Target, an Actinomycetes N-acetyltransferase: MIADVSEVTLRPVDDGNRAAVVALDVTPAQQNYVAGVADSIDDALRYPEAMPWYRAIYAGDDPVGFVMISDNIPPGDQTLLGPYFLWRLLVDARHQGRGHGRAALNLVLNYLRTRPGCTELLTSVVPGEISSPLGFYLHLGFQDTGRYFDGERVLRLPLNG

Starting design, a 91-residue minibinder: MSSFNELFKSAGSFYFFFEYEGKPYVLVGMPPEGSDNPNDLDYYLYPSDDDFPDDSTQYGNEEIEKVDIDKKKNEVTVKLKDKEKPDIYKY

Backbone model:
């Protein structure tokens, strides 16, 4: 039985919702491999060359998660995995199991279909870690590329599945 | 999109999605970094829920000795190194 899904939208993080969005948290087991929202926003400020793009995930009027990608990294930077890369996808522990992550990812894919030359979204995982997101990403349709980048296994999600 | 109860292969890895006691899992065989041997796979068993999974059963390659998928019996077998008998997941 697939859990029922409230209407899911992506919204900017602004002064009006920042406190609520940064308070979102994954389970204690997941904290070892998923950076929190505040850390993710700090990373976006620190690494503008990675072209960060992020949104709060809402179910109805409730913030339930956070998603961050790299959006159209310019060619030539061999230290970055892109041009479209999933940095973070987190759902607050109190809201997990309701399909919010999949719904948010589908909205991100819709956005990516408007982006220059985008044929896929990449991500990477450290294989073998306890509470690794590998199973989660594979379930969502990410596919193994066979490539390692900076010690992580690269996965891809084609836009034209 | 991978179908449940089918073996899929990509880039030397395999994935088998199955449901056990109402929860989705994926059994993974994946070549380690730098391996040229197509039979040299690391094995993982992960929950594969639609959101970030909770702390359900999961095992990595350091815990798994061997795996088997018996589609005639609808069974996934995971033999853990520290257990005498394998774990059987009837799907």
């Amino acid at each position: 039985m697939i859990a029922d899904v409230s209407e899911v939208t992506l919204r900017p993080v602004d002064d009006g919702n920042r406190a609520a969005v940064v308070a979102l948290d994954v389970t204690p087991a997941q904290q070892n491999y998923v950076a929190g929202v505040a850390d993710s926003i700090d990373d976006a400020l620190r690494y503008p060359e990675a072209m960060p793009w992020y949104r709060a995930i809402y179910a109805g009027d409730d913030p339930v998660g956070f998603v961050m990608i790299s959006d159209n990294i310019p060619p030539g930077d061999q230290t970055l995995l892109g041009p479209y890369f999933l940095w973070r996808l987190l759902v607050d522990a109190r809201h997990q199991g309701r399909g919010h992550g999949r719904a948010a990812l589908n909205l991100v894919l819709n956005y990516l279909r408007t982006r220059p030359g985008c044929t896929e979204l990449l991500t990477s995982v450290v294989p073998g870690e306890i509470s690794s997101p590998l199973g989660f990403y594979l379930h969502l349709g990410f596919q193994d590329t066979g490539r390692y980048f900076d010690g992580e296994r690269v996965l891809r999600l084609p836009l034209n599945g | 999109m991978s179908s449940f109860n089918e073996l899929f292969k990509s880039a030397g890895s395999f994935y088998f999605f199955f449901e056990y006691e109402g929860k989705p899992y994926v059994l993974v065989g994946m070549p380690p970094e730098g391996s040229d041997n197509p039979n040299d796979l690391d094995y993982y068993l992960y929950p594969s829920d639609d959101d970030f999974p909770d702390d359900s059963t999961q095992y990595g390659n350091e815990e798994i000795e061997k795996v088997d998928i018996d589609k005639k019996k609808n069974e996934v077998t995971v033999k853990l190194k520290d257990k005498e008998k394998p774990d059987i997941y009837k799907y």

The site centred on the target helix spanning P133 to H139 and its neighbouring loops. Binder strand residues Y15, F17, M30 and Y46 covered target L134, L138 and H139, while S13 and Y15 hydrogen-bonded to target D144. A binder loop carrying D50 to P53 reached target G97, R102 and F136.

All structures and binding outcomes here were computed predictions, not measurements. Residues below belong to the binder unless labelled as the target's.

## Mutant 1

S to I at position 13, Y to N at 44, P to V at 47 and F to H at 52 were predicted to weaken binding. The mutant could not be placed reliably. Removing the S13 hydroxyl from target D144 and the Y44 ring from target P127 may have contributed.

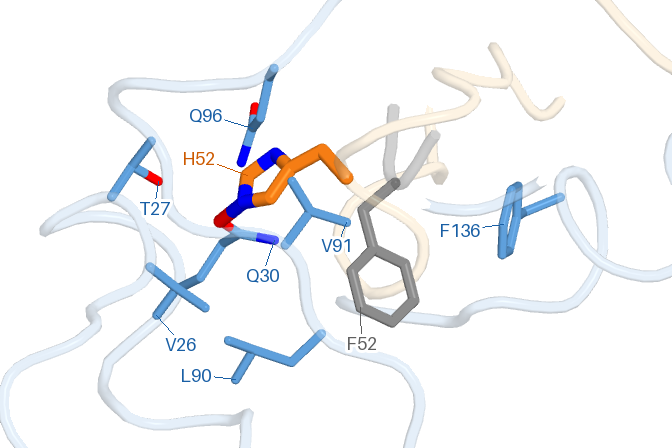
F to H at position 52 near target L90 and F136, with the old side chain gray, the new orange and target residues blue. The close-ups each come from a single predicted structure, whose polar contacts are dashed; a bond that most other predictions lack is treated as absent in the text.

## Mutant 2

A to G at position 11 and S to V at 56 were expected to enhance affinity. Position 11 exchanged packing against target D144 and T145 for a backbone hydrogen bond to target R153, perhaps because glycine allowed a closer approach. Position 56 made no lasting contact. This became the current lead.

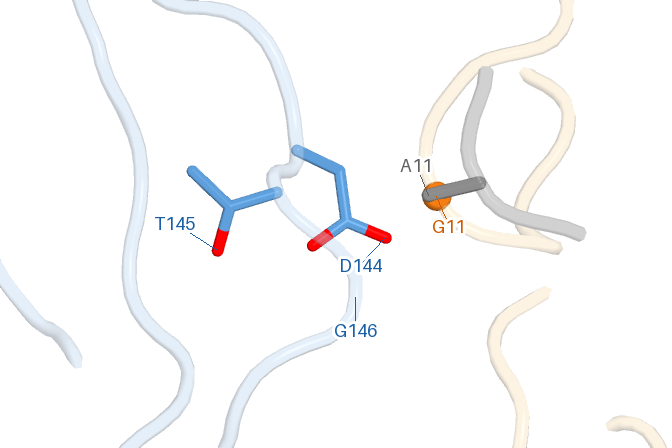
A to G at position 11 beside target D144 and T145.

## Mutant 3

For G to W at position 11, P to Y at 31, E to L at 33 and D to T at 54, the predicted effect was negative. W11 lay against target T145 and G146, but its bulk may have cost the backbone bond to target R153. S13 also lost its bond to target D144.

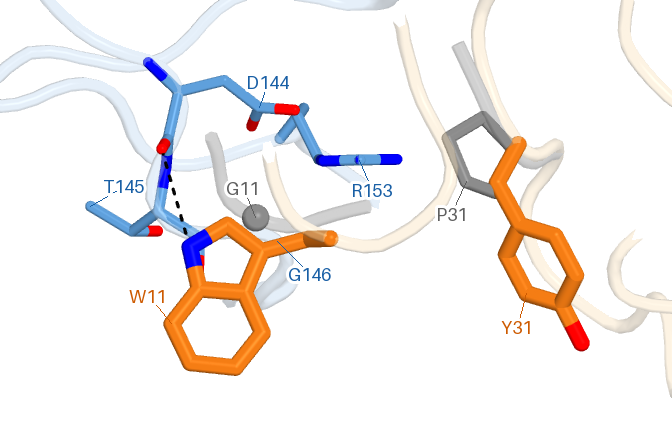
G to W at position 11 and P to Y at 31, with target T145 and R153.

## Mutant 4

G to V at position 11, P to E at 31, E to K at 33 and D to H at 51 were predicted to impair binding. D51 had hydrogen-bonded to the target backbone from G97 to G101, a role suited to a carboxylate; histidine merely rested against target G97. V11 lacked glycine's bond to target R153.

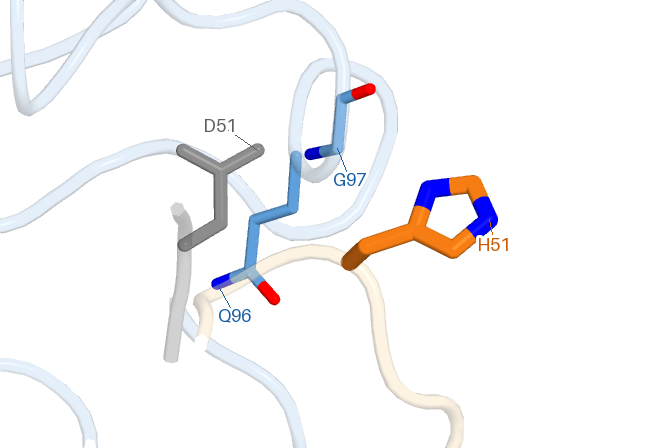
D to H at position 51, overlaid beside target Q96 and G97.

## Mutant 5

P to A at position 53, D to K at 54, T to L at 57 and D to E at 87 were predicted to strengthen binding greatly. Previously marginal, position 54 now packed against target V34 and S131 to P133. L57 and D55 gained backbone pairing with target I130 and S132, respectively. Removing proline may have freed the loop, though no mutation was tested alone. All four entered the current lead.

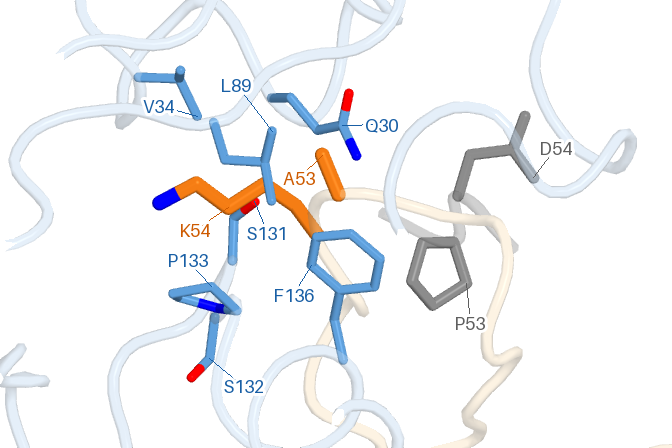
D to K at position 54 and P to A at 53, overlaid near target V34, P133 and F136.

## Mutant 6

F to Y at position 17, P to K at 31, D to Y at 51 and V to Y at 56 were expected to reduce affinity sharply. The binder shifted, with Y51 leaving target G97 and G99 for the surface around target P133. Y17 kept target L138 but lost target H139.

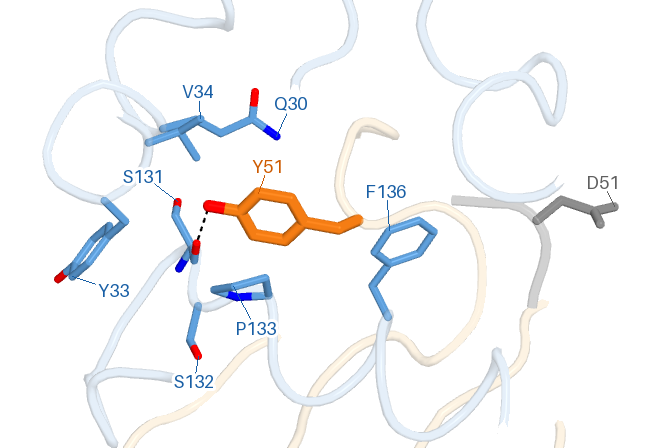
D to Y at position 51, overlaid near target Q30, P133 and F136.

## Mutant 7

The predicted effect of E to L at position 33, D to V at 50, A to T at 53 and L to R at 57 was strongly negative. Uncharged V50 could not keep the salt bridge to target R102. R57 lost both the packing and the backbone bond that leucine had made with target I130.

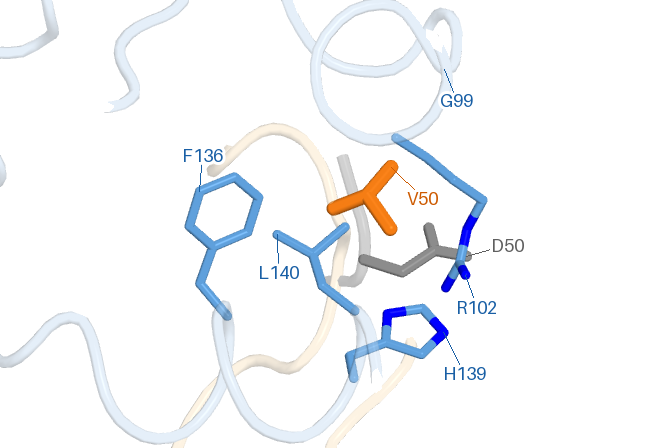
D to V at position 50 near target R102, F136 and H139.

## Mutant 8

M to F at position 30 and S to D at 48 were predicted to impair binding severely. F30 contacted target L134 instead of target P127, and D48 lost serine's hydrogen bond to target H139. The binder shifted, possibly to accommodate the rigid ring, and G11 lost its backbone pairing with target D144.

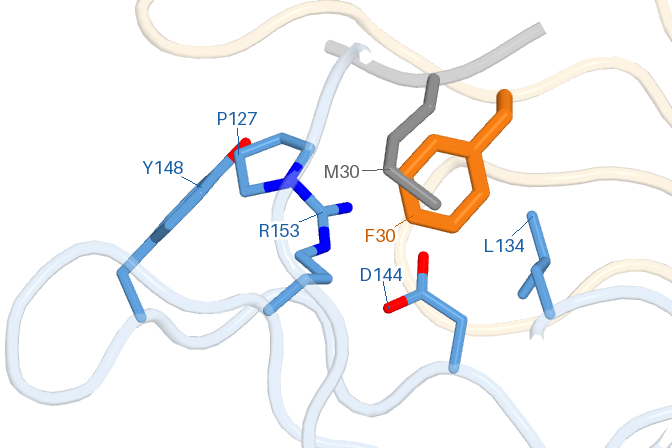
M to F at position 30 among target P127, L134 and R153.

## Mutant 9

S to K at position 2, Y to F at 46, F to D at 52 and N to Y at 61 were predicted to weaken binding markedly. Lacking a hydroxyl, F46 lost the bond to the backbone of target E129. D52 gained bonds to the backbone of target H100 and G101, apparently too little to compensate.

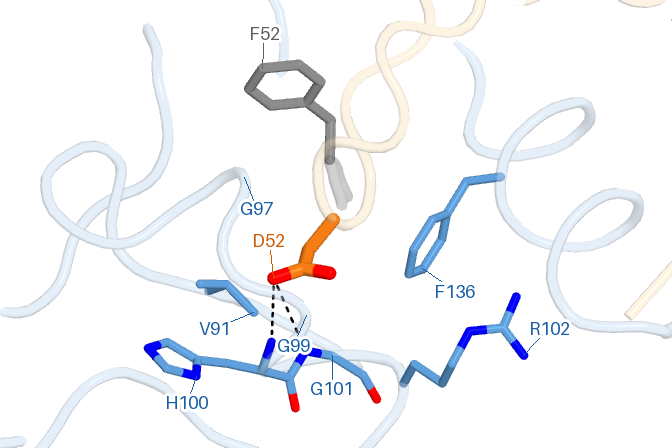
F to D at position 52 near target V91, H100 and G101.

## Mutant 10

For S to K at position 3, F to V at 8, F to K at 52 and E to T at 75, the predicted effect was positive. K52 only grazed target Q96, where phenylalanine had packed, and the other three positions made no lasting contact. The benefit may have been indirect: D51 gained backbone pairing with target G97, and A53 settled against target F136. This became the current lead.

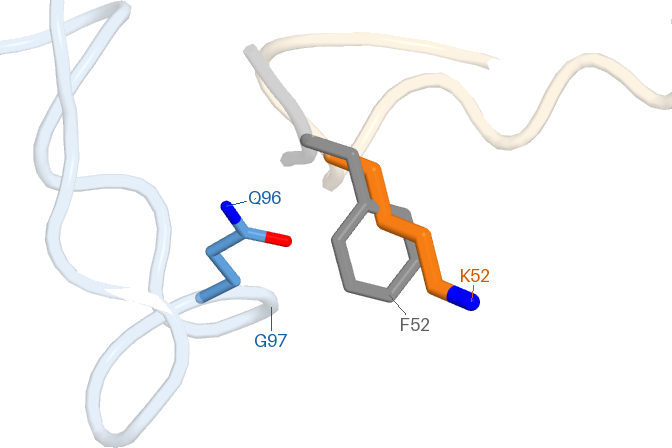
F to K at position 52 beside target Q96 and G97.

## Mutant 11

G to A at position 12 and E to R at 33 were expected to reduce affinity greatly. R33 kept target Y148 and added target G151. A12 made no lasting contact, but S10 and G11 lost their bonds to the backbone of target D144, suggesting that this turn needed glycine's flexibility.

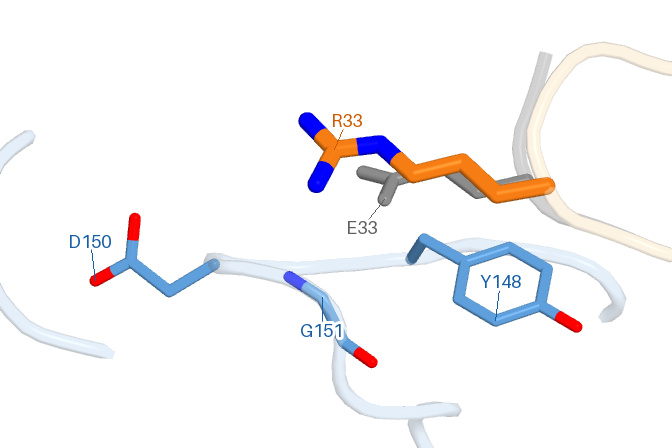
E to R at position 33 near target Y148 and G151.

## Mutant 12

D to G at position 49 and D to E at 55 had a strongly negative predicted effect. Position 49 remained peripheral. Despite keeping its charge, E55 lost the backbone pairing with target S132, so the shorter aspartate may have supported the loop's shape.

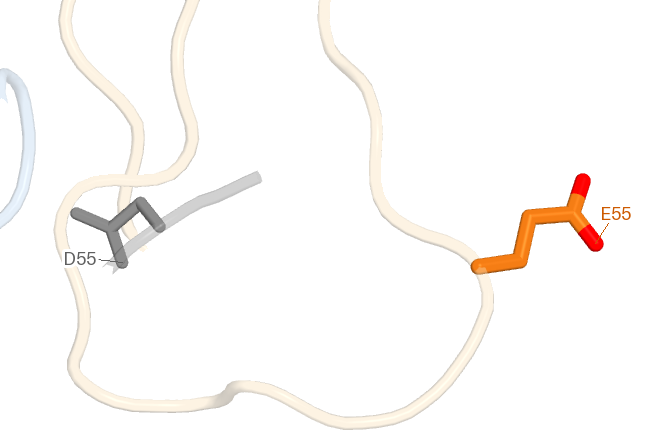
D to E at position 55, overlaid, with no target residue close enough to draw.

## Mutant 13

Y to R at position 15, E to Y at 33, Y to Q at 46 and D to M at 55 were predicted to weaken binding drastically. No reliable complex emerged. Y15 had covered target L134 and L138 while bonding to target D144, a dual role probably ill suited to arginine, though the other three positions had also made contacts.

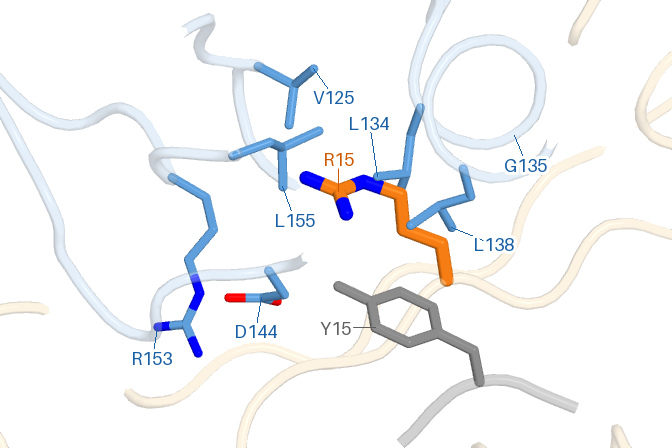
Y to R at position 15, laid onto the current lead's pose near target L134, L138 and D144.

## Mutant 14

Y to L at position 15, F to I at 17, D to P at 49 and V to S at 56 were predicted to impair binding substantially. L15 retained only target L138, and I17 only target H139. The smaller side chains seemed unable to span the helix as the rings had, and leucine offered no hydroxyl to target D144.

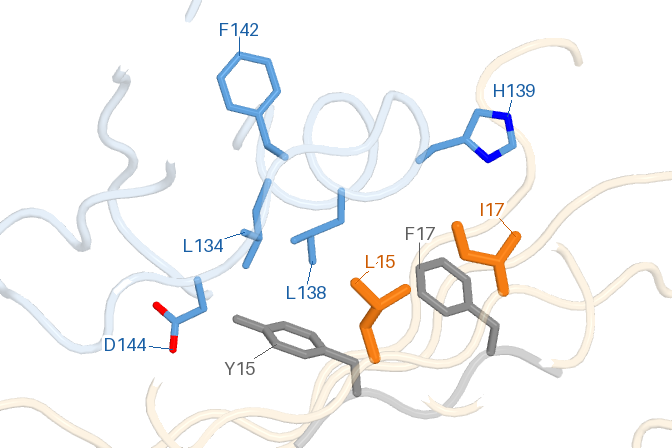
Y to L at position 15 and F to I at 17, with target L138, H139 and D144.

## Mutant 15

K to G at position 52 and K to E at 85 were expected to leave affinity essentially unchanged. Neither lysine had made firm contact, which may explain the tolerance, although A53 lost its packing against target F136. The current lead was kept.

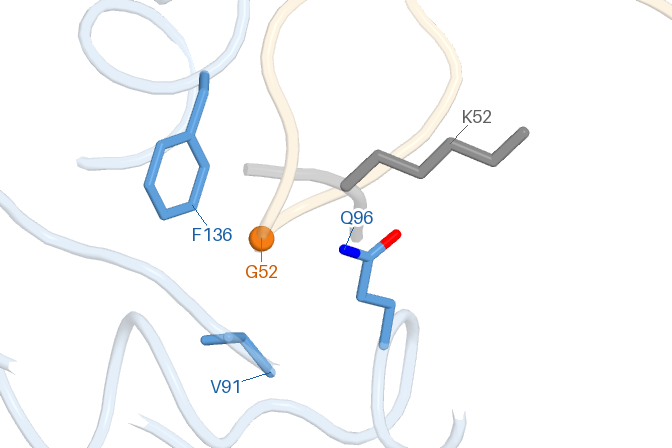
K to G at position 52 near target V91, Q96 and F136.

## Mutant 16

The predicted effect of S to T at position 48, K to F at 52, K to D at 54 and V to S at 56 was negative. T48 gained hydrogen bonds to target G135 and H139, and F52 packed against target Q30 and Q96. However, the short D54 lost lysine's contacts with target V34, S132 and P133, which may have mattered more.

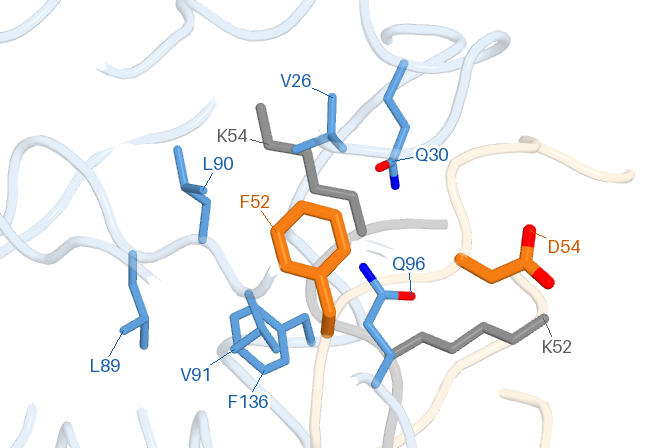
K to F at position 52 and K to D at 54, with target Q30 and Q96.

## Mutant 17

M to N at position 30, S to Y at 48, D to E at 51 and K to L at 52 were predicted to weaken binding. Shorter, polar N30 only brushed target P127 and R153, where methionine had packed. That loss plausibly outweighed Y48's added packing against target G135 and H139. E51 preserved the backbone pairing with target G97.

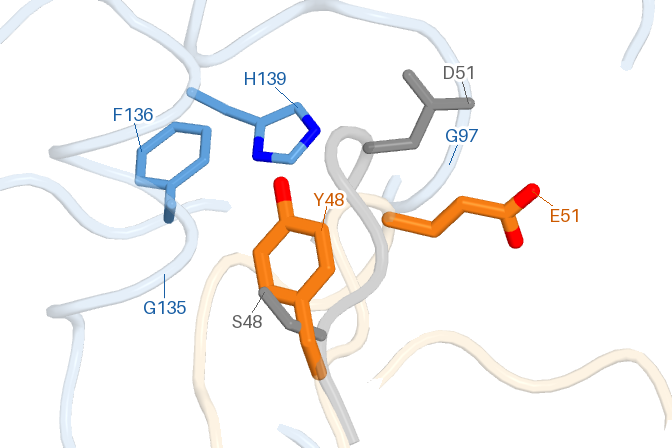
D to E at position 51 and S to Y at 48, with target G97, G135 and H139.

## Final design

Mutant 10, which also carried the mutations of mutants 2 and 5, was best overall. It had a confidently modelled interface and was predicted to bind far more strongly than the starting design.

Final sequence: MSKFNELVKSGGSFYFFFEYEGKPYVLVGMPPEGSDNPNDLDYYLYPSDDDKAKDVLQYGNEEIEKVDIDKKKNTVTVKLKDKEKPEIYKY

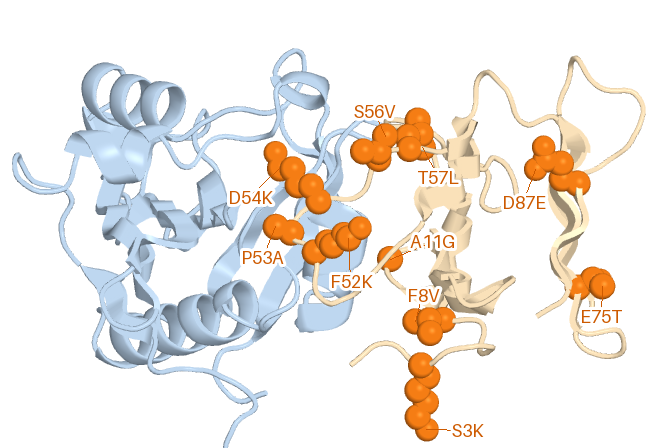
The final complex, with the target pale blue, the binder pale orange and side chains differing from the start as orange spheres.

## What this target wants

The predictions favored aromatic Y15 and F17 over target L134, L138 and H139, with flexible, hydrophobic M30 beside target P127. They favored hydroxyls at positions 13 and 15 for target D144, and at 46 for the backbone of target E129. Backbone bonds flanked this core: a turn with G11 and G12 met target D144, while D51, D55 and L57 paired with target G97, S132 and I130. A long side chain at 54 and a hydrophobic one at 57 added packing, whereas position 52 tolerated lysine or glycine.

Mutations always came in groups, so individual preferences remain inferences. The predictions disfavored designs that enlarged the turn's glycines, replaced the central aromatics or M30, put rings at 51, or disturbed the loop from 54 to 57, even when new contacts appeared elsewhere.